# Mutations in a minibinder against a Bacteroidales transcriptional regulator

The target is the anaerobic benzoate catabolism transcriptional regulator from Bacteroidales.

Target sequence: MWREMSNPAILVEIGKRLKEYRIRNDMTQKDVAEHAGVGIDTVLRVERGDNISTLKLIAILRSLDMLENLDEFIPKPPVSPILYKKLMGKQRYRVRKR

Starting binder: PSEEYKEILSQLKEGKVKVFKGDDGDTLGAKVTLDNKVTDYYFLPSNDVYTVAVFPDGEDDADLIDLSEEEYNELVSYVKSL

Predicted complex (target, then binder):
């Protein structure tokens, strides 16, 4: 269960899955580094579950042909028909707490 | 000291070493040329695991070597002194 995992543990699992997809794509770590335009140290670290920059993670996902998975990761919020009718032209752009 | 530590240190002392920084700014690298072979060492930063990634000559995937904190820190100190 993701909700029971610490953030570092989640990163380790993500790295493990990325390594598995890389191997399934018949790619070496140097292949991924070249295709993604990142240093080999970035590939080594992400596969071990280290924190890396988000831009570099996206580059690695692109090299693995996994960018479509972003739709499952962060799907577009649905537009409620009821809310859309009530708030036509009044989209909220920030959160205010008071 | 572990056999892996001794081997890495021997390579660093006997070979011609080019020290570099990884793309992320936090990883220390050493390119070692010895006996016409080039071995790349990446000292990966970590809080609880002390890993050196090793690319043997001509290899495109790394061997991961976990060291004790003391062994890792000694290797890093040596490389930084070069």
């Amino acid at each position: 269960m993701w909700r029971e995992m610490s953030n570092p543990a989640i990163l380790v699992e993500i790295g493990k899955r990325l390594k598995e997809y890389r191997i399934r794509n018949d790619m070496t770590q140097k292949d991924v580094a070249e295709h993604a335009g990142v240093g080999i140290d970035t590939v080594l670290r992400v596969e071990r579950g280290d924190n890396i920059s988000t831009l570099k993670l996206i580059a690695i996902l692109r090299s693995l042909d996994m960018l479509e998975n972003l739709d499952e990761f962060i799907p577009k919020p649905p537009v409620s028909p009821i809310l859309y009718k009530k708030l036509m032209g009044k989209q909220r752009y920030r959160v205010r707490k008071r | 000291p572990s056999e892996e530590y001794k081997e890495i240190l021997s390579q660093l002392k006997e070979g011609k070493v080019k020290v570099f920084k990884g793309d992320d700014g936090d990883t220390l690298g050493a390119k070692v040329t010895l006996d016409n072979k080039v071995t790349d060492y990446y000292f990966l930063p970590s809080n609880d695991v002390y890993t050196v990634a090793v690319f043997p000559d001509g290899e495109d995937d790394a061997d991961l070597i976990d060291l004790s904190e003391e062994e890792y820190n000694e290797l890093v100190s040596y490389v930084k002194s070069l």

All structures and binding changes described here are computed predictions, not experimental observations.

## Glycine in place of Asp61

The binder's Asp61, in a loop, forms a salt bridge with the target's Arg22, packs against Thr28 and Gln29, and hydrogen-bonds to the Gln29 backbone. With glycine in its place, the binder is predicted to hold the target far less firmly. The model cannot place this candidate with confidence. Glycine removes the side chain and loosens the backbone, probably costing the loop an anchor.

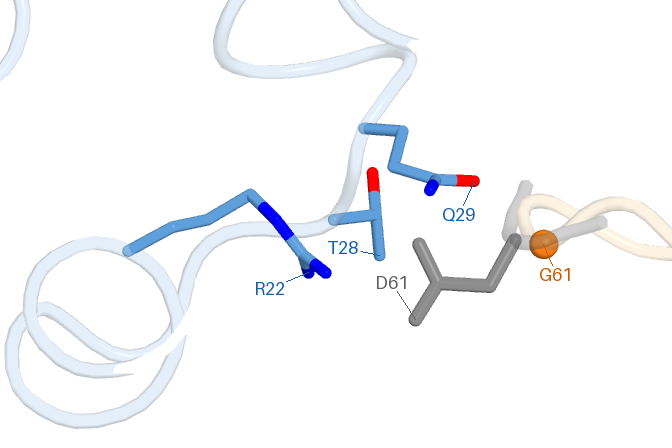
Glycine in place of Asp61 near the target's Arg22, Thr28 and Gln29, with the old side chain gray, the new residue orange and target residues blue. These views use one predicted model apiece and draw its polar contacts as dashes; the text follows the consensus of the predictions, so the two can differ.

## Glutamate in place of Asp24

The binder's loop residue Asp24 packs and forms a salt bridge with the target's Arg45, while its backbone hydrogen-bonds to the like-charged Asp41. For the glutamate variant, predicted binding strength stays about level. The longer acid keeps the backbone bond, hydrogen-bonds to the target's Thr42 and switches its salt bridge to Lys56, apparently an even trade. The starting design stays.

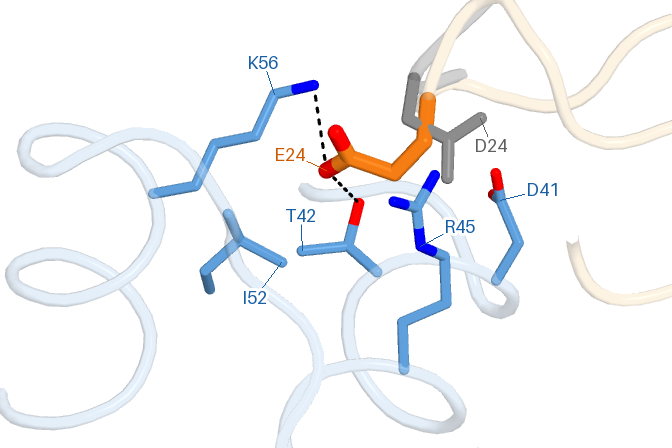
Glutamate in place of Asp24, with the target's Asp41, Thr42, Arg45 and Lys56.

## Tryptophan in place of Asp23

In the same binder loop, Asp23 rests on the target's Gly39, hydrogen-bonds to its backbone, pairs with Lys56 and makes a backbone hydrogen bond to Asp41. According to the model, tryptophan here likely has little effect on binding. The ring lies against the target's Val38 and Gly39, and the bond to Asp41 survives. Added packing may offset the lost polar contacts, but the mutation is not kept.

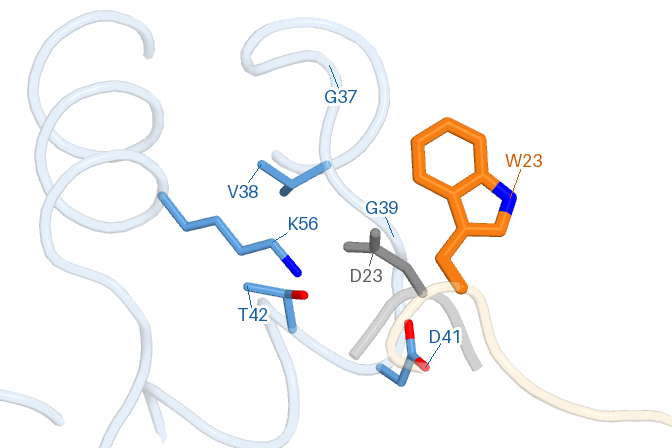
Tryptophan in place of Asp23, with the target's Val38, Gly39, Asp41 and Lys56.

## Asparagine in place of Asp24

Asparagine keeps the shape of the binder's Asp24 but removes the charge that pairs with the target's Arg45. This variant is expected to lose affinity. Asn24 makes no lasting contact, and neighboring Asp23 lets go of the target's Gly39 and Asp41. Since glutamate is tolerated, the negative charge seems to hold this loop in position, despite the nearby target acid.

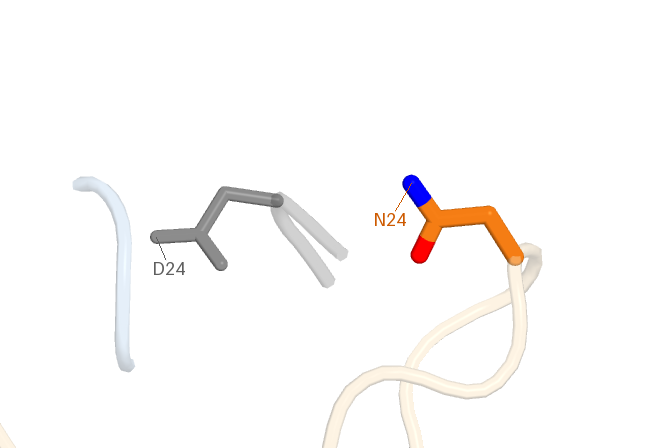
Asparagine in place of Asp24, with the old binder laid onto the new pose and no target residue close enough to draw.

## Tyrosine in place of Phe55

Phe55, on the binder's fourth strand, packs against the target's Lys30, Ile40 and Leu44. The computed verdict on tyrosine here is a large loss. The ring keeps all those partners and adds a hydrogen bond to the target's Gln29, although the binder's Asp61 stops packing on that residue. The contacts do not explain so large a drop; burying a hydroxyl beside a nonpolar patch may be costly.

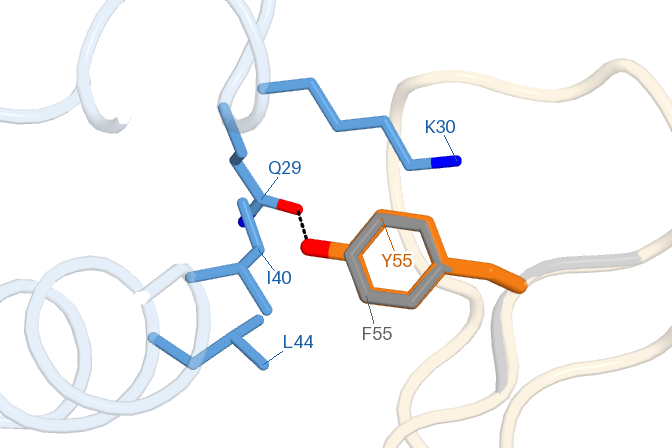
Tyrosine in place of Phe55, with the target's Gln29, Lys30, Ile40 and Leu44.

## Tyrosine in place of Asp61

This candidate puts a bulky, neutral ring where the binder's Asp61 meets the target's Arg22, Thr28 and Gln29. Once it carries tyrosine, the binder is predicted to bind far more loosely. As with glycine, no reliable arrangement of the complex emerges. Similar results from a tiny and a large residue suggest that the site depends on aspartate's charge and hydrogen bonding.

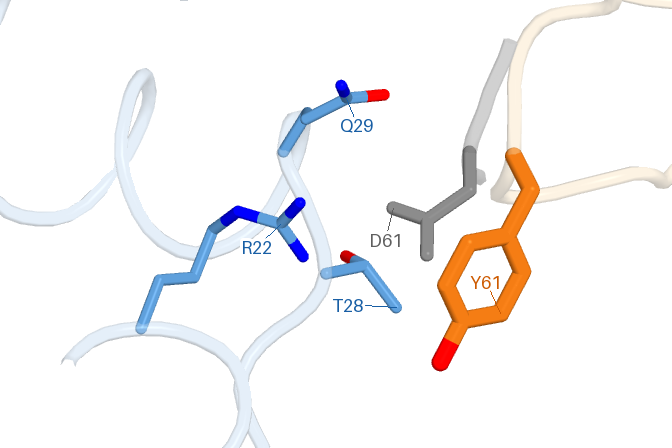
Tyrosine in place of Asp61, with the target's Arg22, Thr28 and Gln29.

## Methionine in place of Phe55

Methionine offers a flexible, nonpolar chain where the binder's Phe55 covers the target's Lys30, Ile40 and Leu44. With this mutation, the modelled binder holds the target about as firmly as before. Met55 makes no persistent contact, and the binder's Tyr42 and Leu44 leave the target's Leu44, but its Ala62 now packs there. That repacking may compensate. The starting design remains the best design so far.

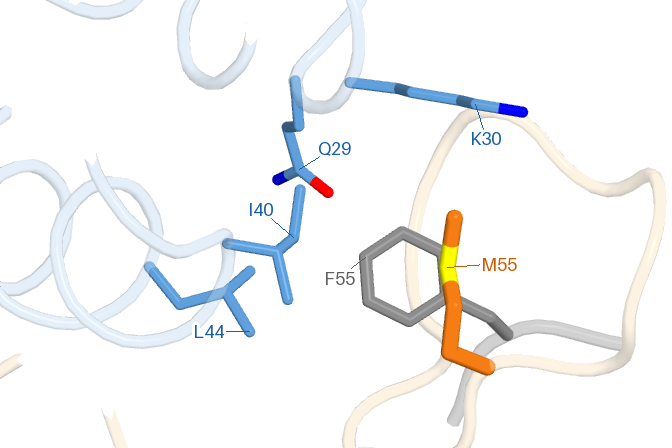
Methionine in place of Phe55, with the target's Gln29, Lys30, Ile40 and Leu44.

## Phenylalanine in place of Tyr42

Tyr42, on the binder's third strand, lies against the target's Ile40 and Leu44. For the phenylalanine variant, the computed strength of binding is essentially unchanged. The ring packs on the same residues, so the hydroxyl appears dispensable. The mutation is not carried forward.

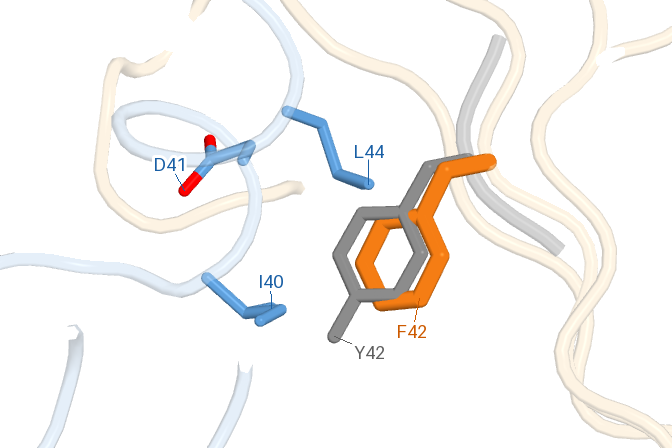
Phenylalanine in place of Tyr42, with the target's Ile40, Asp41 and Leu44.

## Asparagine in place of Leu44

Further along that strand, the binder's Leu44 packs against the target's Leu44 and Arg48. The model indicates that asparagine here likely diminishes binding sharply. The binder shifts on the target: Asn44 ends up against the target's Asp41, while the binder's Asp23 leaves Gly39 and approaches the like-charged Glu34. A polar amide presumably cannot replace the hydrophobic contact that keeps the strand in position.

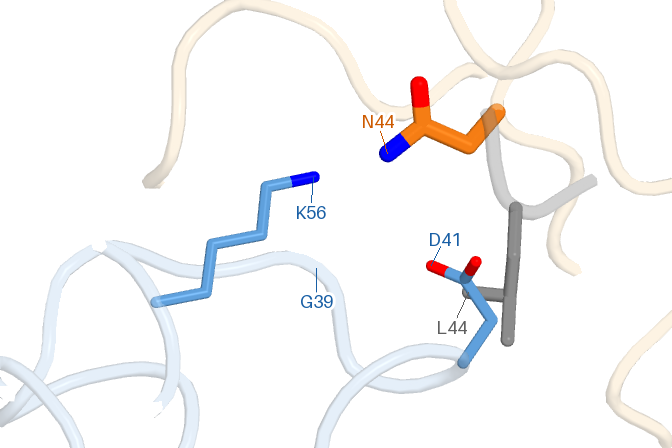
Asparagine in place of Leu44, with the old binder laid onto the new pose and the target's Gly39, Asp41 and Lys56 drawn.

## Threonine in place of Asp61

Threonine is small and polar but uncharged, and here it replaces the binder's Asp61 beside the target's Arg22, Thr28 and Gln29. The variant is expected to give up affinity, though less than with glycine or tyrosine. Thr61 only grazes those residues, and the binder's Asp23 loses its salt bridge to the target's Lys56. A hydroxyl seems a poor substitute for the carboxylate.

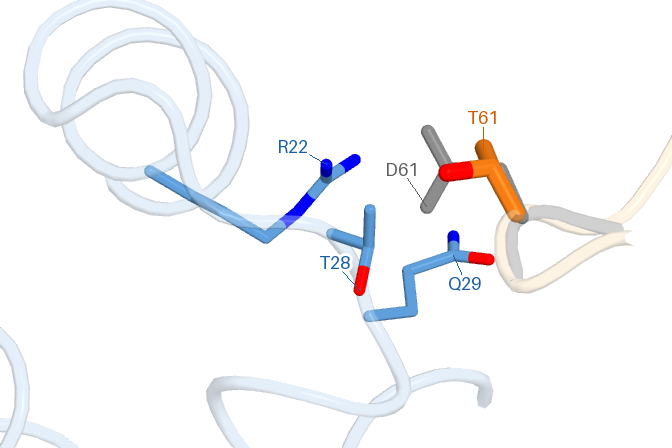
Threonine in place of Asp61, with the target's Arg22, Thr28 and Gln29.

## Leucine in place of Phe55

Leucine brings a smaller, branched hydrocarbon to the site where the binder's Phe55 touches the target's Lys30, Ile40 and Leu44. The predicted verdict is neutral. Leu55 reaches only Ile40, and the binder's Ala62 again settles on the target's Leu44 as other residues leave it. Together with methionine, this suggests that nonpolar character matters more than aromaticity. Phenylalanine stays.

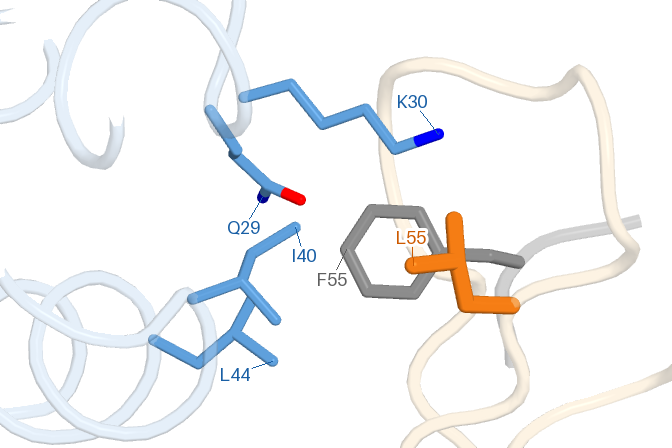
Leucine in place of Phe55, with the target's Gln29, Lys30, Ile40 and Leu44.

## Leucine in place of Glu59

The binder's loop residue Glu59 hydrogen-bonds to the target's Lys30 through its backbone. Once leucine is substituted, the binder is predicted to bind much as before. Leu59 merely brushes Lys30, which suggests that neither the backbone bond nor the acidic side chain contributes much. The starting design is still the best design so far.

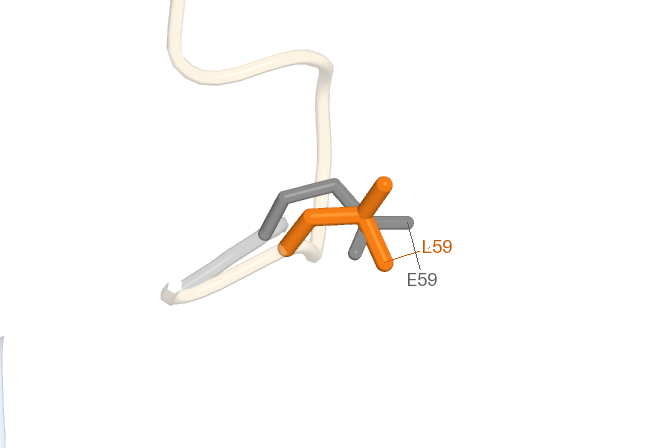
Leucine in place of Glu59, with no target residue near enough to be drawn.

## Glutamate in place of Asp40

Asp40, on the binder's third strand, has no consistent contact with the target. With glutamate in its place, the binder is predicted to hold the target more firmly. The extra methylene apparently lets the acid reach the target's Lys30, where it forms a salt bridge. The binder's Asp60 gives up its own bridge to Lys30 and gains a backbone hydrogen bond with Gln29, while the Glu59 bond disappears. This candidate becomes the best design so far.

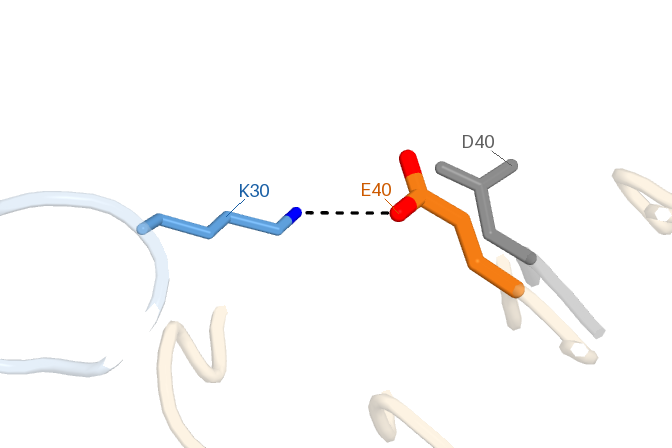
Glutamate in place of Asp40, with the target's Lys30.

## Alanine in place of Pro45

The binder's Pro45, also on the third strand, packs on the target's Arg45 and makes a backbone hydrogen bond to Arg48. For the alanine variant, built on the Glu40 design, predicted binding strength grows. Ala45 itself hardly meets either arginine. Instead, the binder's Leu44 takes over both contacts, and its Thr27 gains a hydrogen bond to Arg45. Removing the proline ring may let the strand settle more favorably. This is now the best design so far, carrying both Glu40 and Ala45.

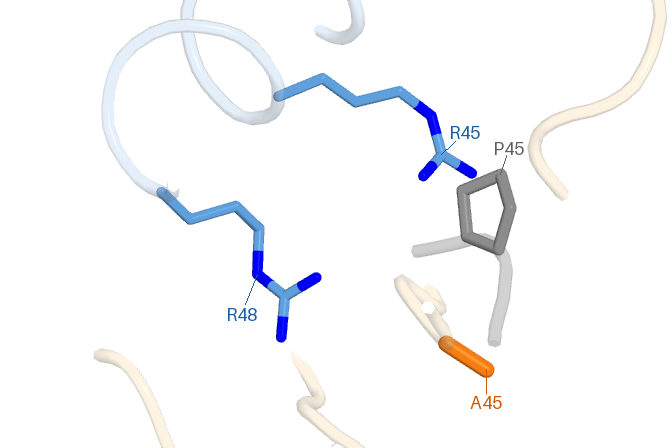
Alanine in place of Pro45, with the target's Arg45 and Arg48.

## Histidine in place of Phe55

In the updated binder, Phe55 still packs on the target's Lys30, Ile40 and Leu44. By the model's account, histidine here likely weakens binding greatly. His55 touches only Ile40, and the binder's Glu40 loses its salt bridge to Lys30. Leucine is tolerated with equally sparse packing, so the ring's polarity is a likelier cause than its smaller size.

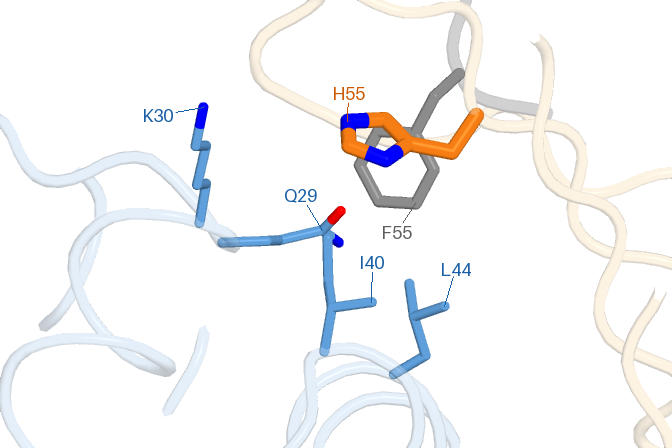
Histidine in place of Phe55, with the target's Gln29, Lys30, Ile40 and Leu44.

## Tyrosine in place of Ser46

In the best design so far, Ser46 on the third strand hydrogen-bonds to the target's Arg48 and Asp50. The tyrosine variant is expected to lose affinity. Its ring packs on Asp50 but makes neither bond. The binder's Leu44 also loses its backbone bond to Arg48, and its Asp24 trades the target's Arg45 for Lys56. A short hydroxyl side chain probably fits this polar spot better.

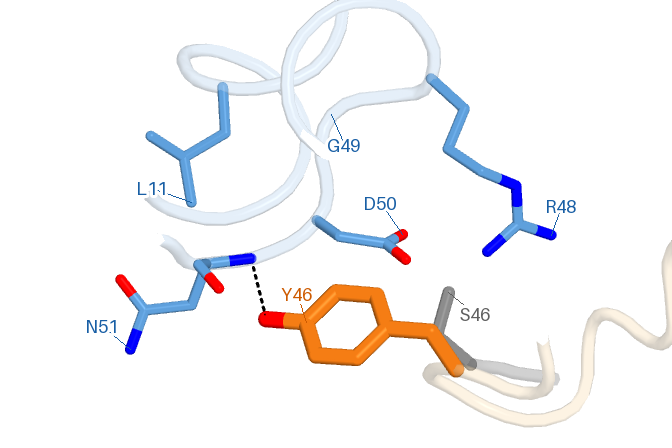
Tyrosine in place of Ser46, with the target's Arg48, Gly49, Asp50 and Asn51.

## Tryptophan in place of Phe55

Tryptophan puts a larger ring system where the binder's Phe55 meets the target's Lys30, Ile40 and Leu44. The modelled verdict is a heavy loss. Trp55 packs on Lys30 and Ile40 but misses Leu44, and the binder loses both the Glu40 salt bridge and the Asp60 backbone bond to the target's Gln29. Bulk may contribute, and, like tyrosine and histidine, tryptophan brings a polar group to a site that seems to prefer none.

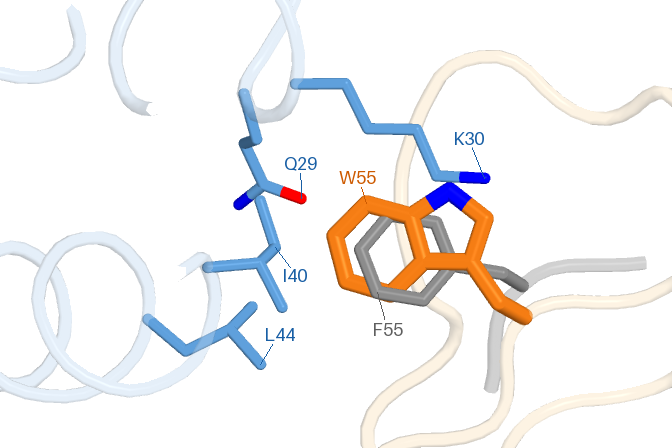
Tryptophan in place of Phe55, with the target's Gln29, Lys30, Ile40 and Leu44.

## The final design

The best design overall has glutamate in place of Asp40 and alanine in place of Pro45. It is predicted to bind far better than the starting design, and its interface is modelled with confidence.

Final sequence: PSEEYKEILSQLKEGKVKVFKGDDGDTLGAKVTLDNKVTEYYFLASNDVYTVAVFPDGEDDADLIDLSEEEYNELVSYVKSL

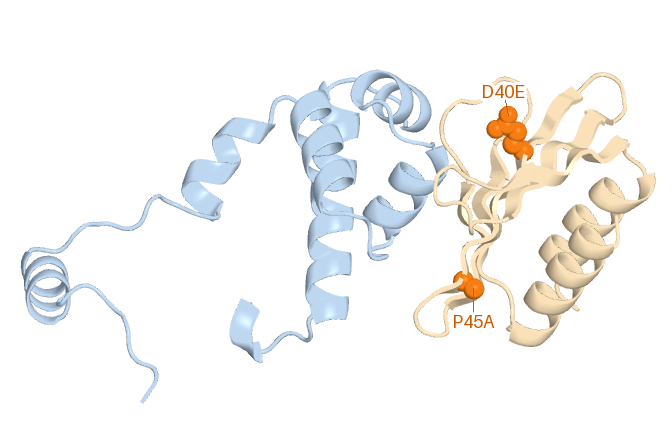
The whole final complex, with the target pale blue, the binder pale orange and the side chains that differ from the start as orange spheres.

## What this target wants from a binder

The predictions favor nonpolar cover over the target's Ile40 and Leu44, supplied by binder positions 42, 44, 53 and 55. Position 42 accepts tyrosine or phenylalanine, and position 44 does far better with leucine than asparagine. Position 55 accepts phenylalanine, leucine or methionine.

Around that patch, they favor acids facing the target's basic residues: aspartate at binder position 61 for Arg22, glutamate at 40 for Lys30, and either acid at 24 for Arg45 or Lys56. Alanine is preferred to proline at 45, and serine at 46 suits the target's Arg48 and Asp50. Binder positions 23 and 59 each tolerate the hydrophobic replacement tried.

The predictions argue against neutralizing the binder's Asp24 or Asp61, making position 44 polar, placing a bulky ring at 46, or putting a ring with a polar group at 55.